Designing a minibinder for a universal stress protein

The target is a universal stress protein from Wenzhouxiangellaceae, or possibly one domain of it. Its binding site includes the last strand, a nearby helix and loops near both ends of the chain.

Target sequence: MPFQHTSVLVAVDDSESAGRALDFALELAETLRLPVRIVHATRPRHGRAGEVRTIDYEEVQQAAGGIPEYELAAAVLDRALAQAGERAVSVEPVLLSGDPAEALLRYAAECDRPMLVVGRRGRGRLQGLLMGSVSDKTVRLARCPVIVIH

Starting binder, 70 residues: MFEIEIREKDGKLKAVISKEDKKVEIILNEEYDIEQLREDIKEYLKEIAKGFKIFYDLTDEEIEFLRKNR

Structure prediction before any mutation:
Amino acid sequence: MPFQHTSVLVAVDDSESAGRALDFALELAETLRLPVRIVHATRPRHGRAGEVRTIDYEEVQQAAGGIPEYELAAAVLDRALAQAGERAVSVEPVLLSGDPAEALLRYAAECDRPMLVVGRRGRGRLQGLLMGSVSDKTVRLARCPVIVIH
Amino acid sequence: MFEIEIREKDGKLKAVISKEDKKVEIILNEEYDIEQLREDIKEYLKEIAKGFKIFYDLTDEEIEFLRKNR
């Protein structure tokens, strides 16, 4: 079947809509017996324009005196992992460096047949993060299925 | 009230599933033959419908409705 998937990717950023997206992604993945990757992208202070990297989340967790923006980004993943708790499927964090939408799209394109779950902004303003622009770009540009949680 | 809308535009299929104030959009970003995509969307919704039951507290009847691609 052309829509057989091998993983569920969910983008998180501490917003309420991202939290709902995470809950949906986890329940869907357990139902389908697929692994989950919880993805967060942050732009480094000193990164080059257009540069996208996967950052080793475990190394950030182990390093003392690391890069502050990576420590803050890893904390977003820590909270998402805590929300997920223990699950019947594999759940792993993925930390990306670069423009959030570009990094997510590039990461998803490297995965084998993922389903990509993102939150949509509700009424009101973004507080700190631009999940709305990520959902807009992923809907337009991703070549995998995109599920938007409102 | 439980609603399903499926739209086709610019070579994409969008399924909007809503119940009360909750809404999920599913977008298939395929550039292939639209008739093949329609065949695939039916199978895709069948696989996803299991997750909808848990997330939106859907009844078995509502899940079966989704699986019929209505």

Every structure and outcome here reflects a computer model's view of the interface, and nothing was measured in a lab.

At the start, the binder's third strand pairs with the target's Val146, Val148 and His150, while its first helix lies across the target's Phe3, Phe24 and Leu28. Each mutant alters the working design, the best binder so far.

Would you expect changing lysine 23 to glycine and isoleucine 48 to tyrosine to help the binder engage the target? Prediction: No, it should hinder engagement greatly. The binder's Lys23 pairs its backbone with target His150, and its Ile48 rests on target Leu28 and Met115. The mutant has no reliable pose. Glycine may loosen the strand, or tyrosine may crowd the helix face.

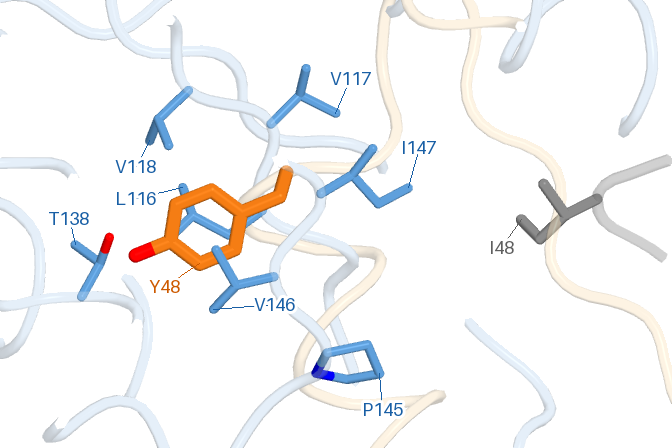
Isoleucine 48 to tyrosine, overlaid on the earlier pose near target Val117, Pro145 and Ile147, with the old side chain gray, the new one orange and target residues blue. These views use one predicted model apiece and draw its polar contacts as dashes; only those that persist from model to model count as bonds in the text.

Is the binder worse after changing lysine 12 to glutamate, leucine 28 to methionine and phenylalanine 52 to isoleucine? Prediction: Yes, it binds worse. The binder's Met28 and Ile52 keep their predecessors' packing partners. Glu12, in the second strand, loses lysine's hydrogen bond to the backbone of target Arg140, a possible cause of the drop.

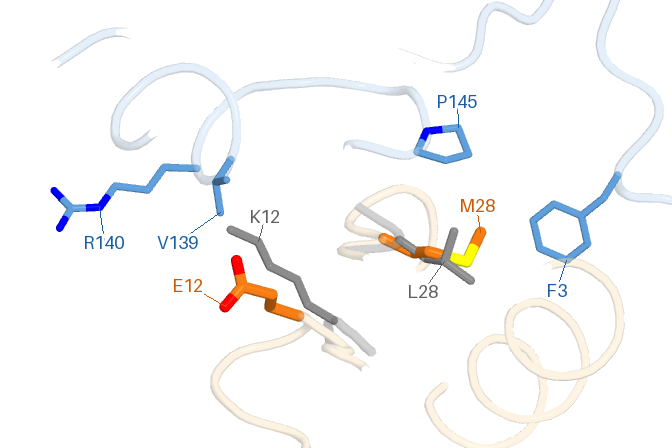
Leucine 28 to methionine and lysine 12 to glutamate, with target Phe3, Val139, Arg140 and Pro145.

Is it true that changing glutamate 43 to leucine and asparagine 69 to phenylalanine leaves binding unaffected? Prediction: No, binding would rise. Neither original residue holds a steady contact. The binder's Leu43, in the first helix, only grazes target Phe3, and Phe69, in the second, stays unengaged, so the contacts hardly explain the gain. This mutant becomes the working design.

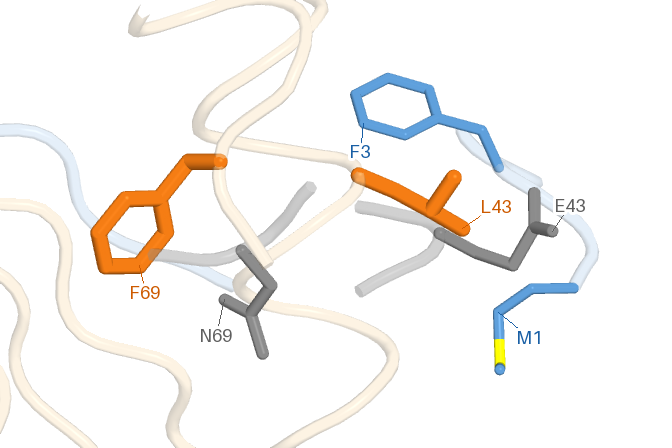
Glutamate 43 to leucine and asparagine 69 to phenylalanine, with target Met1 and Phe3.

Should changing glutamine 36 to phenylalanine and glutamate 47 to methionine help? Prediction: No, it should weaken engagement sharply. In the binder's first helix, Gln36 has no steady partner and Glu47 lies against target Phe3 and Leu32. Both polar side chains turn nonpolar, but with no dependable pose the cause is unclear.

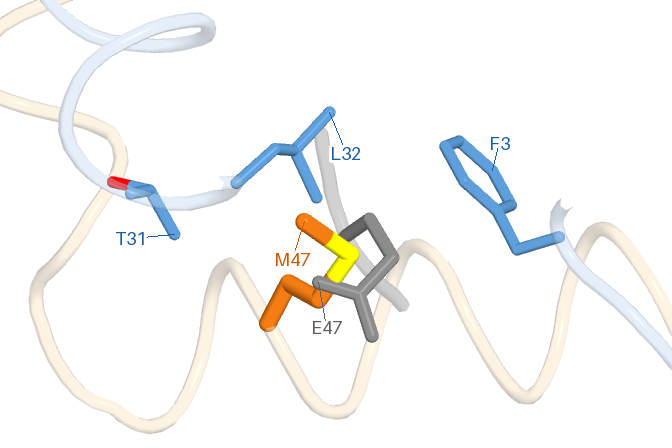
Glutamate 47 to methionine, overlaid on the earlier pose beside target Phe3, Thr31 and Leu32.

Does the binder fare worse after changing isoleucine 27 to valine, tyrosine 44 to leucine and lysine 68 to glutamate? Prediction: No, it binds about the same. The binder's Val27 preserves the strand contacts, and position 68 makes none. Leu44 keeps target Phe3 but gives up tyrosine's packing on Met115 and Pro145 and its hydrogen bond to His5, so these seem dispensable here. The working design stays.

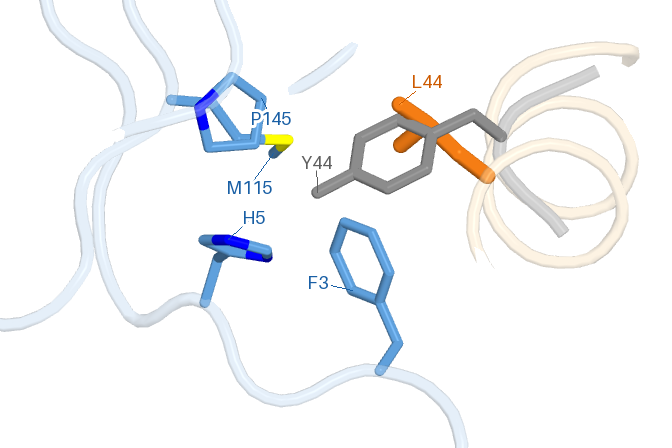
Tyrosine 44 to leucine, with target Phe3, His5, Met115 and Pro145.

Would binding be unaffected by changing glutamate 25 to methionine, tyrosine 44 to phenylalanine and isoleucine 54 to methionine? Prediction: No, binding would drop steeply. No credible pose emerges. The binder's Glu25 and Tyr44 hydrogen-bond to target His150 and His5, which their replacements' side chains cannot readily do, and Ile54 touches target Glu27. Since leucine was tolerated at 44, losing that hydroxyl is probably not the whole story.

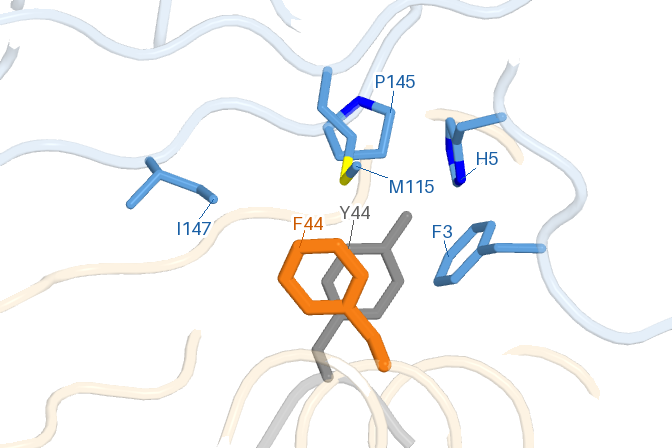
Tyrosine 44 to phenylalanine, with target Phe3, His5, Met115, Pro145 and Ile147.

Would you expect changing glutamine 36 to aspartate, aspartate 40 to tyrosine and tyrosine 44 to leucine to help? Prediction: Yes, it should help greatly. The pose shifts, and the binder's position 40, previously without a steady contact, takes over Tyr44's role: Tyr40 packs on target Phe3, His5, Met115 and Pro145 and hydrogen-bonds to His5. Leu44 now meets target Phe24 and Ile147, while Asp36 has no stable partner. Moving the ring one helical turn plausibly lets both nonpolar patches be covered. All three changes carry forward.

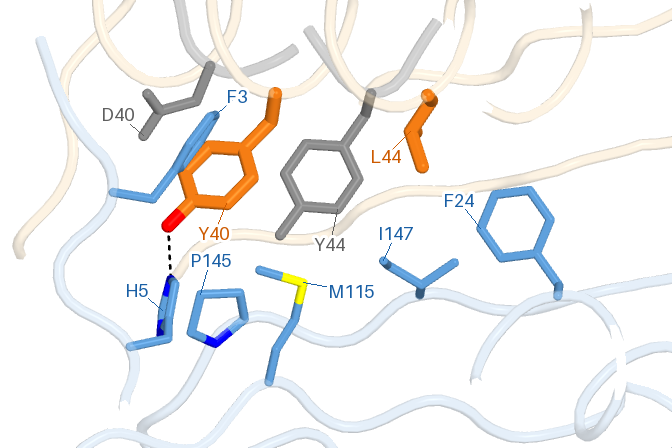
Tyrosine 44 to leucine and aspartate 40 to tyrosine, with the old binder overlaid on the new pose near target Phe3, His5, Phe24 and Ile147.

Is the binder worse after changing glutamate 39 to methionine, glutamate 47 to asparagine and glycine 51 to tyrosine? Prediction: No, it binds better. Along the binder's first helix, Met39 keeps the contact with target Phe3. Asn47 removes a negative charge beside target Glu27, hydrogen-bonds to that residue's backbone and retains the bond to Thr31. Where glycine only brushed the target, Tyr51 packs on Arg20, Phe24 and Ile149 and hydrogen-bonds to Arg20 and the His150 backbone. Less repulsion and fuller packing may both contribute. This is the new working design.

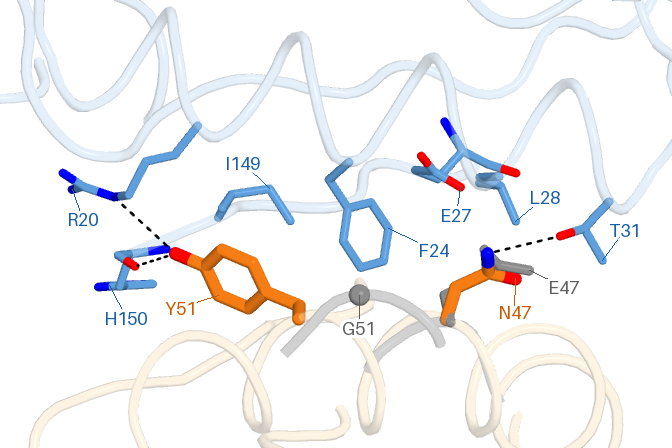
Glutamate 47 to asparagine and glycine 51 to tyrosine, with target Arg20, Phe24, Glu27, Thr31 and His150.

Is it true that changing isoleucine 27 to valine, leucine 45 to methionine and aspartate 57 to glutamate makes no difference? Prediction: No, binding would rise. The binder's Val27 still packs on target Val139 and pairs with Val146, though it no longer packs on the latter. Positions 45 and 57 have no steady contacts. The binder's Phe55 gains target Arg20, but the reason for the improvement is uncertain. These changes are kept.

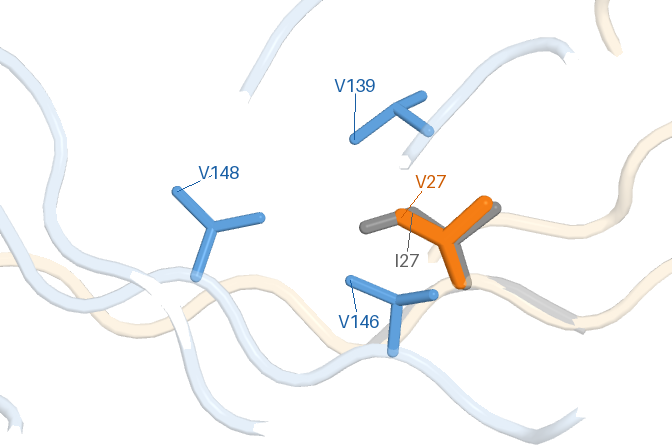
Isoleucine 27 to valine, with target Val139, Val146 and Val148.

Should changing glutamate 31 to arginine and tyrosine 40 to phenylalanine help? Prediction: No, it should hinder engagement. In the binder's loop, Arg31 forfeits a salt bridge to target Arg143 and brings a like charge there. Phe40 retains much of the packing but loses the hydrogen bonds to target His5 and the Pro2 backbone. Either loss could matter.

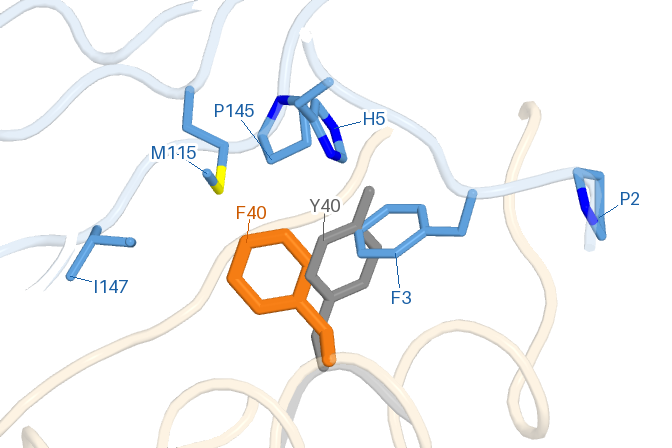
Tyrosine 40 to phenylalanine, with target Pro2, Phe3, His5, Met115 and Pro145.

Does the binder fare worse after changing valine 24 to glycine, methionine 39 to leucine and tyrosine 40 to isoleucine? Prediction: Yes, it binds far worse. The model finds no trustworthy pose. Glycine removes the strand side chain resting on target Phe24 and Ile149, and isoleucine lacks Tyr40's ring and hydroxyl. Both look more disruptive than leucine beside target Phe3, though none is tested alone.

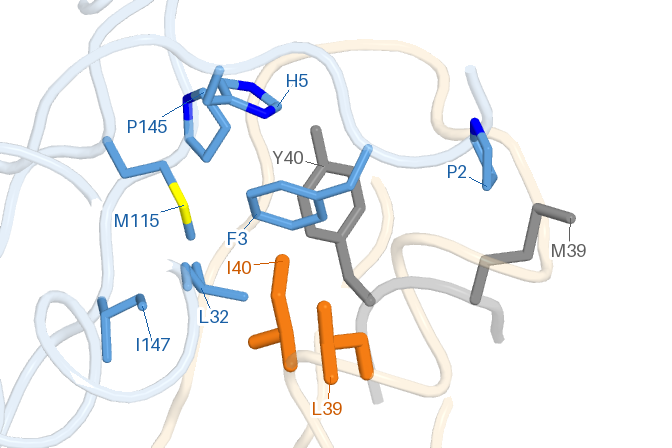
Tyrosine 40 to isoleucine and methionine 39 to leucine, with target Phe3, His5, Leu32 and Met115.

Would binding be unaffected by changing tyrosine 32 to aspartate, aspartate 36 to lysine and asparagine 47 to tyrosine? Prediction: No, binding would fall sharply. The binder's loop loses Tyr32's packing on target Pro2 and Pro145. Tyr47 still packs on the target helix but lacks asparagine's hydrogen bonds to Glu27 and Thr31. Lys36's firmer contact with target Phe3 apparently cannot compensate.

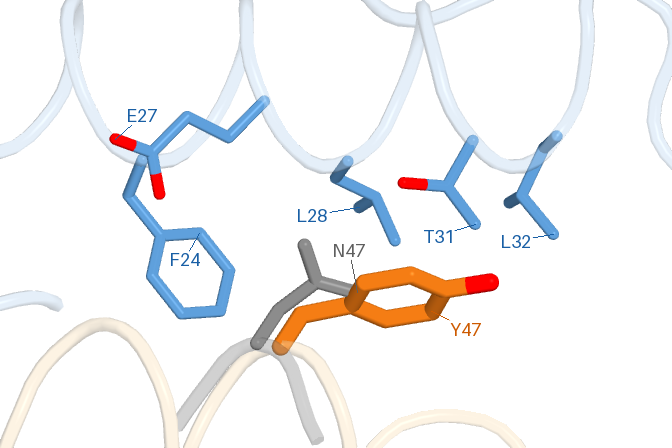
Asparagine 47 to tyrosine, with target Phe24, Glu27, Leu28 and Thr31.

Would you expect changing lysine 23 to histidine, valine 24 to methionine and tyrosine 51 to leucine to help? Prediction: No, it should hinder engagement greatly. The binder's His23 and Met24 preserve the strand contacts, and His23 adds a hydrogen bond to target His150. Leu51 reaches only target Asp23 and Phe24, losing Arg20, Ile149 and His150, which makes it the likeliest cause.

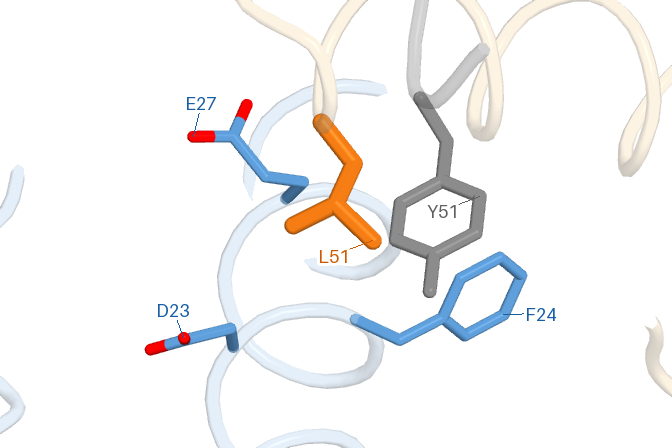
Tyrosine 51 to leucine, with the old binder overlaid on the new pose near target Asp23, Phe24 and Glu27.

Is the binder worse after changing lysine 23 to glutamate and tyrosine 40 to phenylalanine? Prediction: Yes, it binds worse. The binder's Glu23 stays paired with target His150, and Glu25 gains a salt bridge to target Arg120. Phe40 again lacks tyrosine's hydrogen bonds and here also loses target Pro2 and Phe3, suggesting that the hydroxyl helps seat the ring.

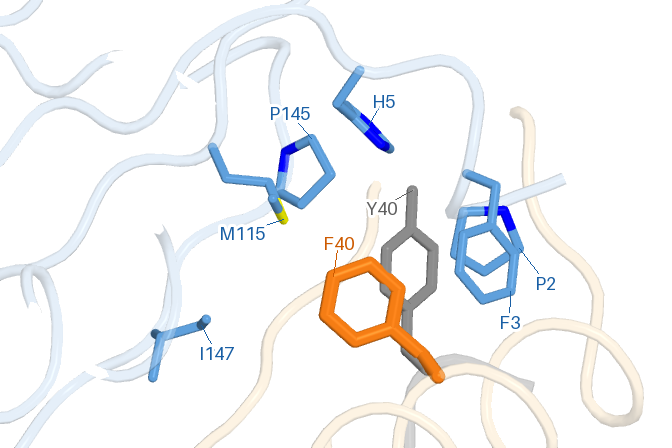
Tyrosine 40 to phenylalanine, with target Pro2, Phe3, His5, Pro145 and Ile147.

Is it true that changing valine 27 to glutamate and tyrosine 40 to methionine leaves binding unaffected? Prediction: No, binding would drop. The binder's Glu27 keeps the strand pairing but sets a charge against nonpolar target Val139. Met40 packs on target Phe3, Met115 and Pro145 while losing Pro2 and His5. Both changes could be costly.

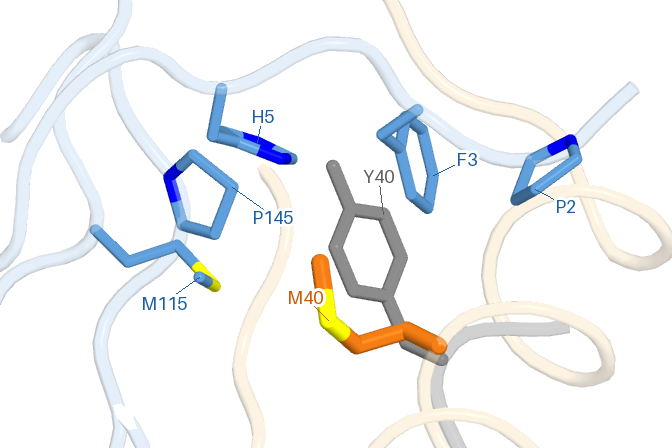
Tyrosine 40 to methionine, with target Pro2, Phe3, His5, Met115 and Pro145.

Should changing aspartate 36 to glutamate, tyrosine 40 to phenylalanine and asparagine 47 to phenylalanine help? Prediction: No, it should weaken engagement sharply. The binder's Glu36 settles against target Pro2 and Phe3, but Phe40 retains only Phe3 and Met115. Phe47 packs on the target helix without hydrogen bonds. Losing polar anchors at both 40 and 47 may explain the size of the drop.

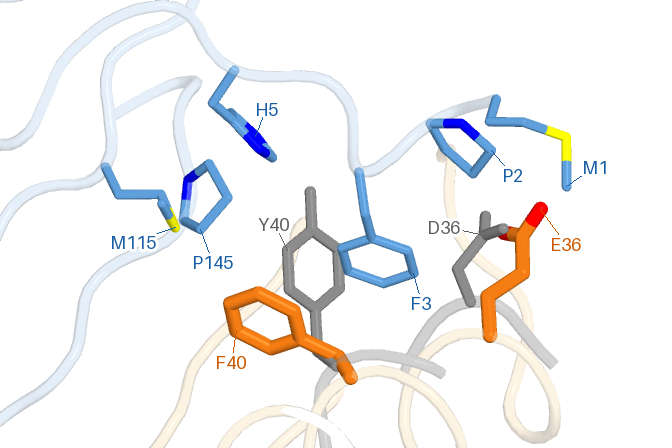
Tyrosine 40 to phenylalanine and aspartate 36 to glutamate, with target Pro2, Phe3, His5 and Met115.

The best design overall is the working design that last gained Val27, Met45 and Glu57. It has a confidently modelled interface and is predicted to bind far better than the start.

Final sequence: MFEIEIREKDGKLKAVISKEDKKVEIVLNEEYDIEDLRMYIKLLMKNIAKYFKIFYELTDEEIEFLRKFR

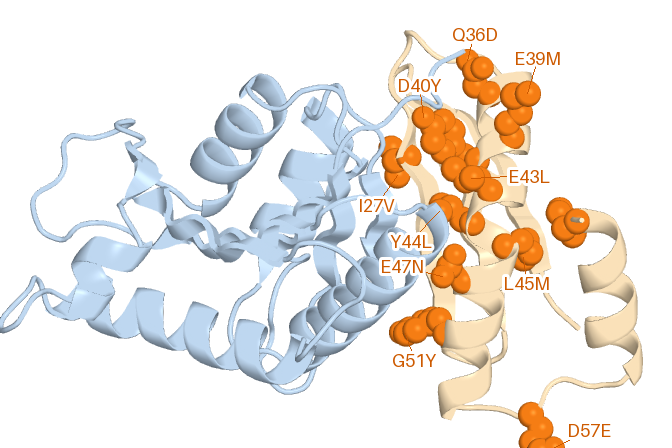
The final complex, with the target pale blue, the binder pale orange and side chains that differ from the start as orange spheres.

What does this target want? Because changes came in groups, single-position preferences are inferences. The predictions favor a binder strand paired through positions 23, 25 and 27 with target His150, Val148 and Val146, with nonpolar side chains at 24 and 27. On the helix, they favor side chains that both pack and hydrogen-bond: tyrosine at 40 by target Pro2 and His5, asparagine at 47 by target Glu27 and Thr31, and tyrosine at 51 by target Arg20 and His150, supported by leucines at 43 and 44. In the loop, they favor glutamate at 31 for target Arg143 and tyrosine at 32 for target Pro2 and Pro145. They disfavor glycine in the pairing strand, charge reversal at 12 or 31, bulky rings at 47, and purely nonpolar replacements for the tyrosines at 40 and 51.